# Fitting an antibody to a charged and aromatic site on acylphosphatase

How can one binding surface accommodate positive charges, a glycine-rich loop and an exposed tryptophan? This site on acylphosphatase from Weissella presents all of them. Charged and polar groups need partners to replace the water they lose on binding, while an aromatic ring needs a surface that fits against it.

The target sequence is: MQQAVRMNVFGRVQGVGFRWAARQLAERLNIKGYVVNKDDGSVLIEAQGEQADLRKFMAQVEIGPSNGTKVHHVMISSLEVNPEHTVFKIY

The starting antibody Fv, with its heavy and light variable domains, is: VH: QVQLKESGPDLVQPSQTLSLTCTVSGFSLTSVNVHWVRQPPGKGLEWVGTLFYDGDTDYNSALKSRLSISRDTSKNQVFLKLSSLETEDTAMYYCTRDPDADDDYYAALYWGQGTSVTVSS VL: DIQMTQTTSSLSASLGDRVTFSCRASQDIYGYLNWYQQKPDGTVKLLIFYANNLQSGVPSRFSGSGSGTDYSLTIANLEQEDFATYFCQQQDSKSWTFGSGTKLEIK

Computed backbone of the complex, before any changes:
Amino acid sequence: MQQAVRMNVFGRVQGVGFRWAARQLAERLNIKGYVVNKDDGSVLIEAQGEQADLRKFMAQVEIGPSNGTKVHHVMISSLEVNPEHTVFKIY
Amino acid sequence: QVQLKESGPDLVQPSQTLSLTCTVSGFSLTSVNVHWVRQPPGKGLEWVGTLFYDGDTDYNSALKSRLSISRDTSKNQVFLKLSSLETEDTAMYYCTRDPDADDDYYAALYWGQGTSVTVSS
Amino acid sequence: DIQMTQTTSSLSASLGDRVTFSCRASQDIYGYLNWYQQKPDGTVKLLIFYANNLQSGVPSRFSGSGSGTDYSLTIANLEQEDFATYFCQQQDSKSWTFGSGTKLEIK
């Protein structure tokens, strides 16, 4: 069952390889969508995939997908699946 | 233009504390991470530690008990202090910097020229 | 800690040759592998980040490949400026670790 989420990730999450690590993780878990740095210092992710894979993706992001990352807080909300997402992009 | 320059004593004695300074220009220490990397003579590179843009640090576990990395953002300086020196701490010491936050990778991109430190009685 | 092994300590090659450097990690590092060049005067520069991404300003004769535990750096059409030592470095764990380096000597 395909599901989609928006994740707003707060902490030491920019300038630590987060976006590359998120894409690498997404590719391993067949997750589509994108990741982008926000002006407030947070990272925004929109992610979609099979329910079990998406749960694993979200859990790994909350731990910190890269070695310099310190995640303080993640806000997660549901999204409608977007069939135009065919890969996971870094913006 | 991004620049990093290491400075400090070239000869220190065992059991003393090494104090090195990395002076930076062309960027703010609150915007990027700075790393210390050393190279013993005839050997490979060894990561010493990282000072993150938020002021937090990560240290090489083998050095952690003797190591302190700090900064003075108003002077554009990063400091390395390594206590209880041993002859094995003899090395070239480099400071390095990450890409900008808008780049999407984490690596030692900009390097200083290095400063040579000999630990000898 | 993750150990990085470069088993070849030196290579000899002629100008115009193609050379390949090998690097092996003690565990899967998921492509978080960087390559650095150190010139004889001690200057260091980043060549490849995350296994196969060429850093801006690095000549296209350099390329990286590999996944899992096995990674390679290739220089096509070796030039005199490529006479240097090449280090791999993992960035999957908190502690950075480097390989011991492979020195490239021109015959």

Residues are numbered sequentially along each chain, not by an antibody numbering convention. All structures and binding effects here are computed, not measured, and may be mistaken. Each mutant is built from and compared with the reference, meaning the best design so far.

## The light-chain rim

Introduced together, light Y30E, Q91H and D92Y are predicted to be about neutral for binding. In CDR-L1, E30 preserves the tyrosine's backbone hydrogen bond to target Q24 and its contact with target R28, adding a salt bridge to that arginine. In CDR-L3, H91 loses the backbone hydrogen bond to target N67, while Y92 makes one that D92 did not. Gains and losses may cancel, but the individual effects cannot be separated. The starting design remains the reference.

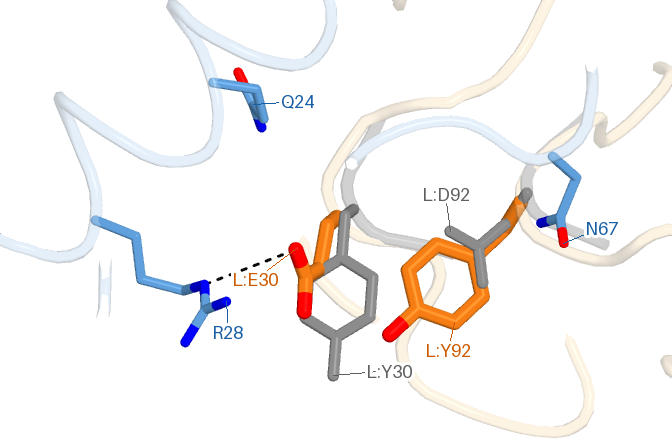
Light Y30E and D92Y near target Q24, R28 and N67, with old side chains in gray, new ones in orange and target residues in blue. In every panel, a dashed line is a polar contact in that particular model; the text goes by what most predictions agree on, which may be fewer bonds.

## CDR-H2 and target R12

Heavy F52L is computed to be strongly unfavorable. The phenylalanine lies against target R12 and G68, whereas the leucine mutant has no reliable bound arrangement. Leucine is hydrophobic too, so the likely loss is the broad, flat ring, which suits both an arginine side chain and the exposed backbone of a glycine. F52 stays.

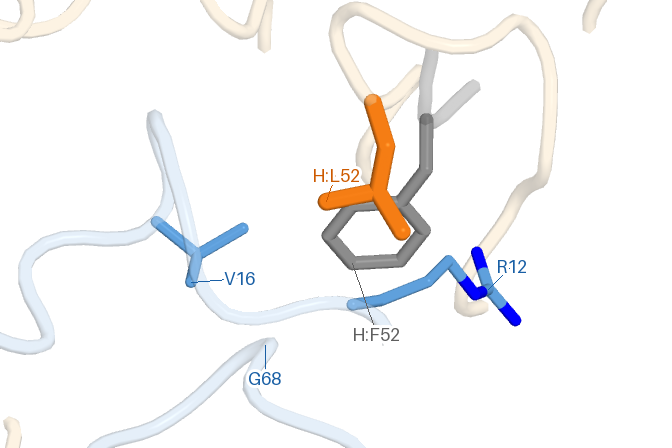
Heavy F52L with target R12, V16 and G68.

Predicted engagement of the target falls sharply with heavy D54S. The aspartate rests against target R12 and forms a salt bridge with it. Serine can hydrogen-bond but has no charge to offer. This mutant cannot be placed with confidence, so its contacts are unknown, but the result suggests that the charge pair matters. D54 is retained.

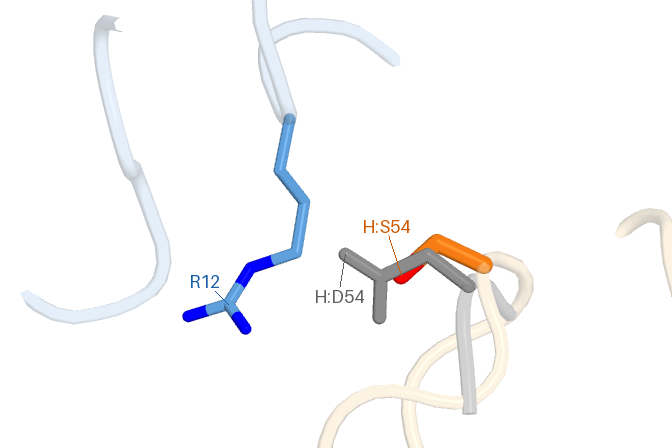
Heavy D54S beside target R12.

The combination of heavy Y53P, D58G and D103Y is a large predicted loss for binding. In the reference, Y53 contacts target R12 and Q14 and hydrogen-bonds to the backbone of target V13 and Q14. Heavy D58 only grazes target N67, and D103, in CDR-H3, uses its backbone to bond to target R19. No dependable complex emerges for the mutant. Proline removes the tyrosine's ring and hydroxyl and constrains the loop, making it a plausible cause, though the other replacements also remove negative charges. None is kept.

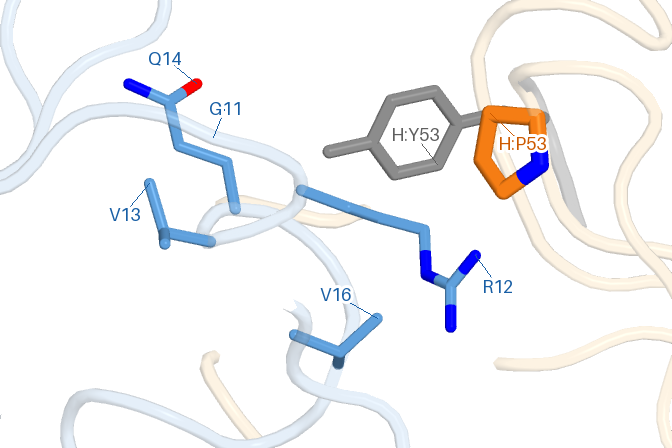
Heavy Y53P, laid onto the earlier design's pose, near the target stretch from G11 to Q14 and V16.

## CDR-L3 and target N67

Light K94Q reads as a predicted loss for binding. Lysine and glutamine both sit at the edge of the interface, scarcely reaching target N67, so direct contacts do not explain the difference. The positive charge may matter to the loop's shape or its electrostatic surroundings. The reference keeps K94.

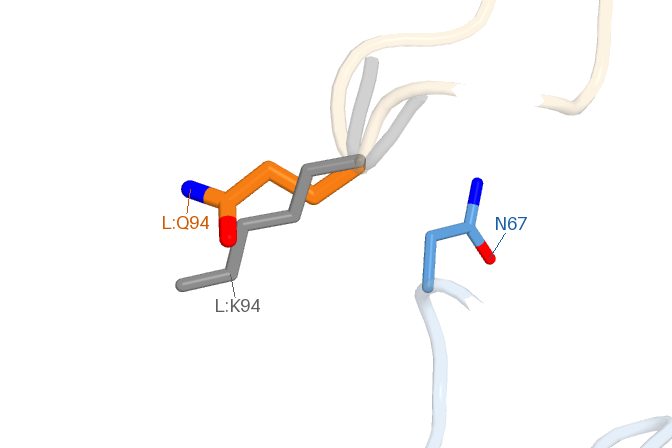
Light K94Q near target N67.

If light D92K is introduced, the prediction is improved binding. Again, both the old and the new residue make only glancing contact with target N67, and no new bond accounts for the result. Taken with K94Q, it suggests that this loop benefits from more positive charge, although the mechanism is unresolved. The D92K mutant becomes the reference.

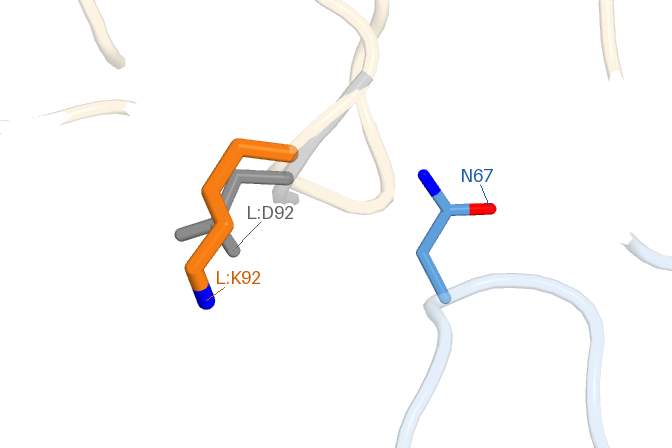
Light D92K near target N67.

## Around target V16 and W20

Introduced into this reference, heavy F52N, heavy Y106L and light Y50F are a severe setback for predicted binding. Heavy F52 loses the ring that meets target R12 and G68, and heavy Y106, in CDR-H3, loses the ring that meets target V16. Light Y50, which lies against target W20 from CDR-L2, loses only its hydroxyl. The mutant's position on the target is uncertain. The earlier F52L result makes position 52 a suspect, without clearing the other replacements. All are discarded.

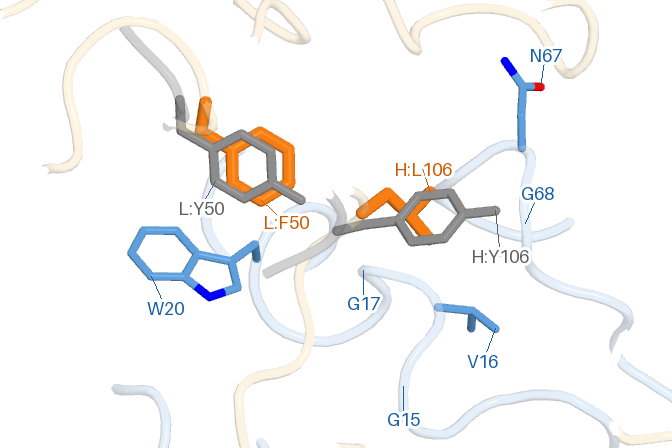
Heavy Y106L and light Y50F with target G15, V16, G17, W20, N67 and G68.

Light Y50W on its own is computed to be unfavorable. The larger indole keeps the contact with target W20 and also reaches target G17. However, light Y30 and Y32 both lose their hydrogen bonds to target Q24, and Y32 no longer rests against it. In this setting, the added bulk appears to disturb the neighboring CDR-L1 more than it helps. The reference is unchanged.

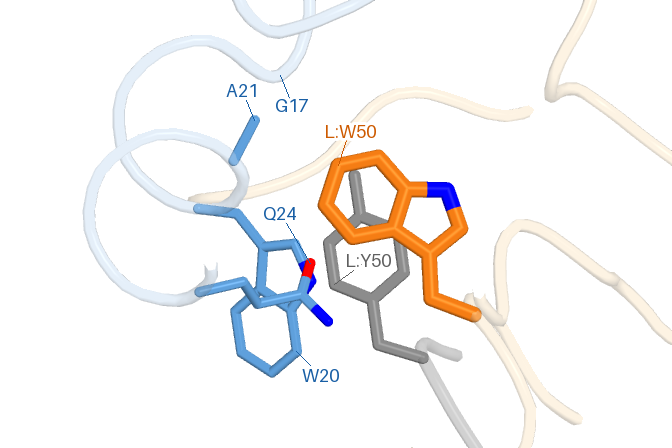
Light Y50W among target G17, W20, A21 and Q24.

## Where the light-chain loops meet

With light Q91H alone, modelled engagement of the target wanes. Position 91 loses its backbone hydrogen bond to target N67, and the bonds from light Y30 and Y32 to target Q24 disappear. New hydrogen bonds link light Y32 to the backbone of target P65, light Y50 to the backbone of target G17, and the light K94 backbone to target N67. The histidine seems to shift the surrounding loops, and here the exchange does not pay. Q91 is kept.

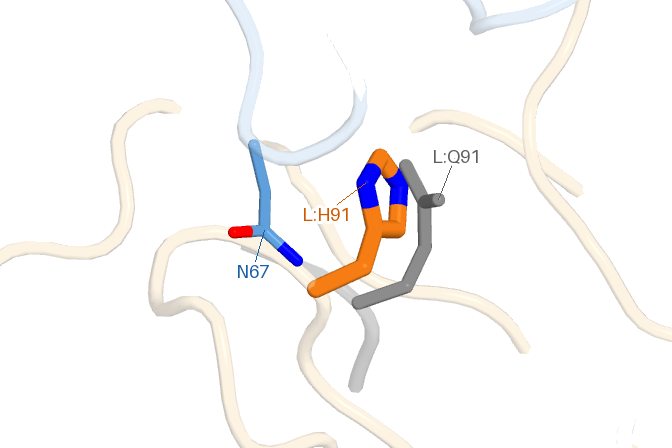
Light Q91H near target N67.

Heavy A108L with light G31N and Y50W is a predicted gain for binding. Light W50 now spreads across target W20, A21 and Q24. Heavy position 108 has no lasting target contact before or after, and light position 31 still only brushes target Q24. Elsewhere, light Y32 exchanges its contacts with target Q24 for a hydrogen bond to the backbone of target P65. Heavy Y106 reaches target G17 and light W96 bonds to target N67, while heavy D104 loses its packing against target R19.

Since Y50W alone was unfavorable, one or both companions probably help, perhaps by seating the indole differently. The credit belongs to the combination, which becomes the reference.

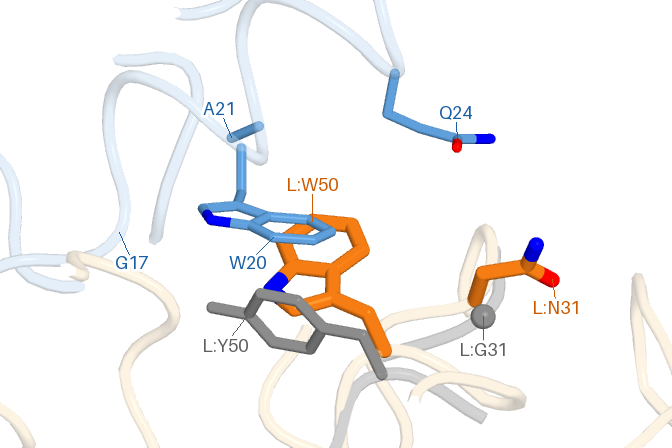
Light Y50W and G31N with target G17, W20, A21 and Q24.

Light Y32F comes out as a large loss for predicted binding. The ring still meets target A21, but without the hydroxyl it cannot bond to the backbone of target P65. The effects spread: heavy F52 parts from target V16, heavy D104 loses its bond to the backbone of that valine, and heavy Y106 leaves target G17, which light W50 now touches. The hydroxyl appears to help hold the whole Fv in register, and Y32 stays.

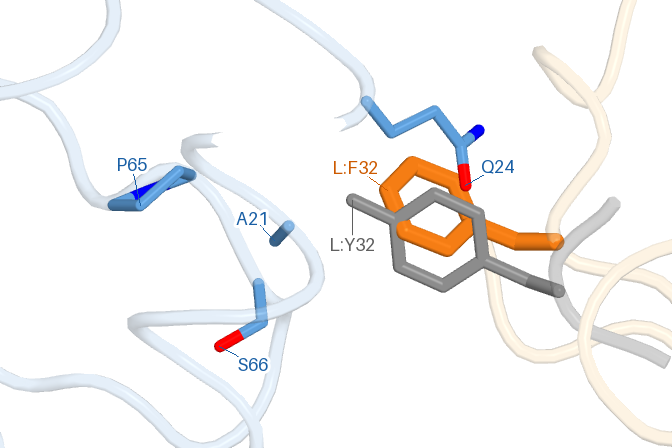
Light Y32F with target A21, Q24, P65 and S66.

## The heavy chain along the glycine-rich loop

If heavy F52V, D54R and D104E are introduced, the computed verdict is severe impairment. Valine removes the ring that now covers target R12, V16 and G68, and arginine puts a positive charge where D54 paired with target R12. In the reference, heavy D104 hydrogen-bonds to the backbone of target G15, V16, G17 and R19 and forms a salt bridge with that arginine. Glutamate keeps the charge but may be too long for this pocket. With no trustworthy model of the complex, and with positions 52 and 54 already known to be sensitive, D104E cannot be judged separately. The reference stands.

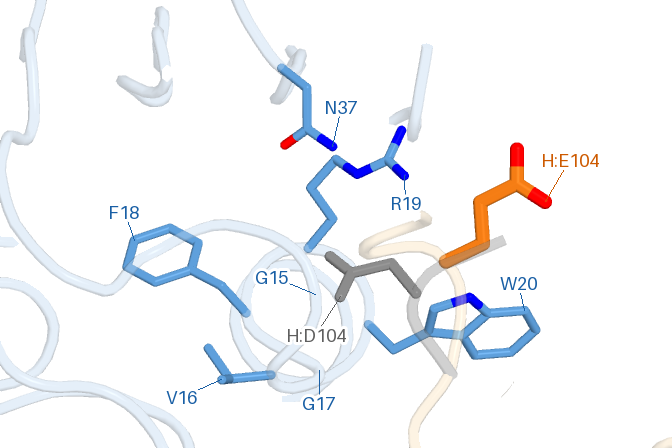
Heavy D104E, laid onto the earlier design's pose, beside the target stretch from G15 to W20 and N37.

Introduced into the current reference, heavy F52L is a major predicted setback. This time a complex can be modelled, and leucine keeps the contact with target R12 but misses target V16 and G68. Heavy Y106 loses target G17 and light W96 loses its bond to target N67, although heavy D104 regains packing against target R19. This supports the inference that the ring spans a gap leucine cannot fill. F52 is retained.

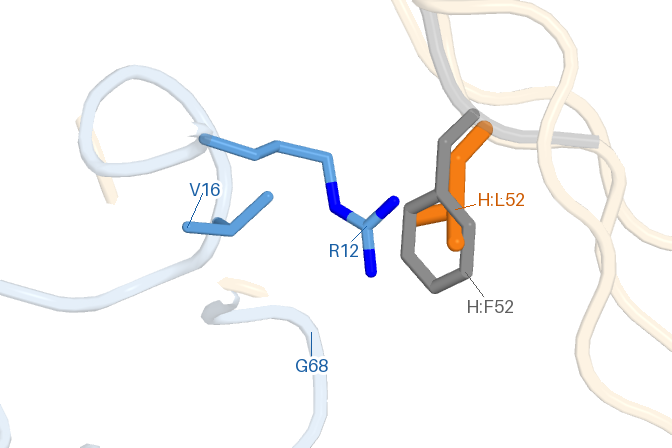
Heavy F52L in the current reference, with target R12, V16 and G68.

## CDR-L3 and CDR-H3

In this reference, light Q91H is computed to be favorable. As before, position 91 gives up its backbone hydrogen bond to target N67. The bonds from light W96 to target N67 and from heavy D104 to the backbone of target R19 also disappear, so the contacts do not explain the gain. One possibility is that the light chain has already adjusted: Y32 now bonds to target P65, a shift that histidine earlier had to induce. This mutant becomes the reference.

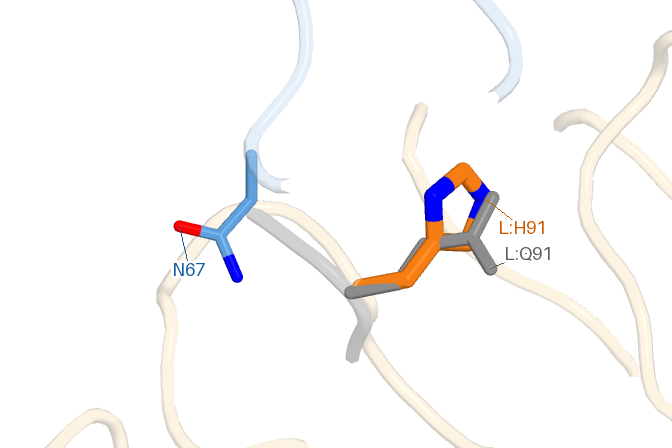
Light Q91H in the current reference, near target N67.

Modelled engagement persists essentially unchanged with heavy A101P. This CDR-H3 position keeps its backbone hydrogen bond to target N37 but loses the one to target R19, and heavy D103 loses its backbone bond to target W20. Proline's rigidity may offset these losses by helping to hold the loop in shape. The replacement is not carried forward.

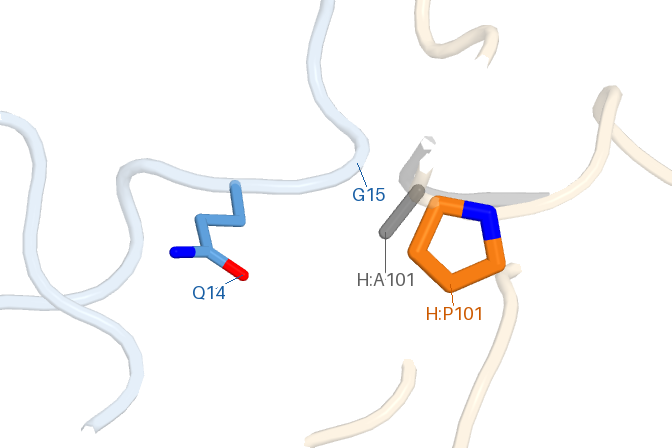
Heavy A101P near target Q14 and G15.

## The assembled interface

The best design carries heavy A108L and light G31N, Y50W, Q91H and D92K. It is predicted to bind far better than the starting antibody, with a confidently modelled interface.

Its sequence is: VH: QVQLKESGPDLVQPSQTLSLTCTVSGFSLTSVNVHWVRQPPGKGLEWVGTLFYDGDTDYNSALKSRLSISRDTSKNQVFLKLSSLETEDTAMYYCTRDPDADDDYYALLYWGQGTSVTVSS VL: DIQMTQTTSSLSASLGDRVTFSCRASQDIYNYLNWYQQKPDGTVKLLIFWANNLQSGVPSRFSGSGSGTDYSLTIANLEQEDFATYFCQQHKSKSWTFGSGTKLEIK

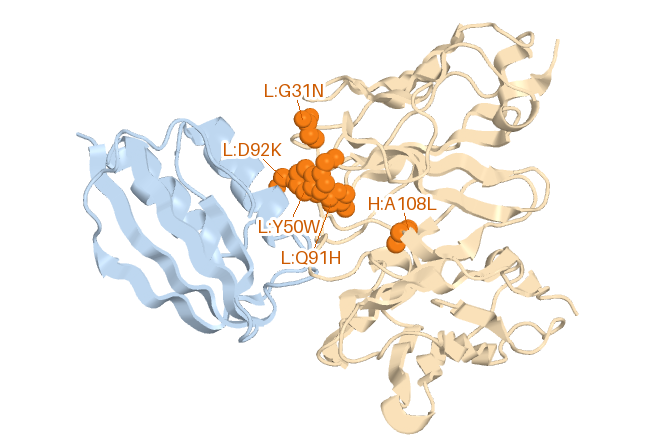
The final complex, with the target in pale blue, the binder in pale orange and side chains that differ from the start as orange spheres.

## What this target asks of a binder

The predictions favor an aromatic ring and negative charge around target R12. Heavy F52 and D54 have the most direct support, with heavy Y53 and D56 completing the patch. Along the target's glycine-rich loop, the models place a short carboxylate at heavy 104, which also pairs with target R19, and a tyrosine at heavy 106. Neither was tested alone.

Target W20 is met by the rings of heavy Y105 and light F49 and W50, while light 32 favors a tyrosine whose hydroxyl reaches the backbone of target P65. In CDR-L3, lysines are preferred at light 92 and 94, despite little direct contact.

The predictions argue against removing the ring at heavy 52, the charge at heavy 54 or the hydroxyl at light 32. They also caution against moving replacements between backgrounds, since light W50 and H91 are favored only in designs that also carry light N31 and heavy L108.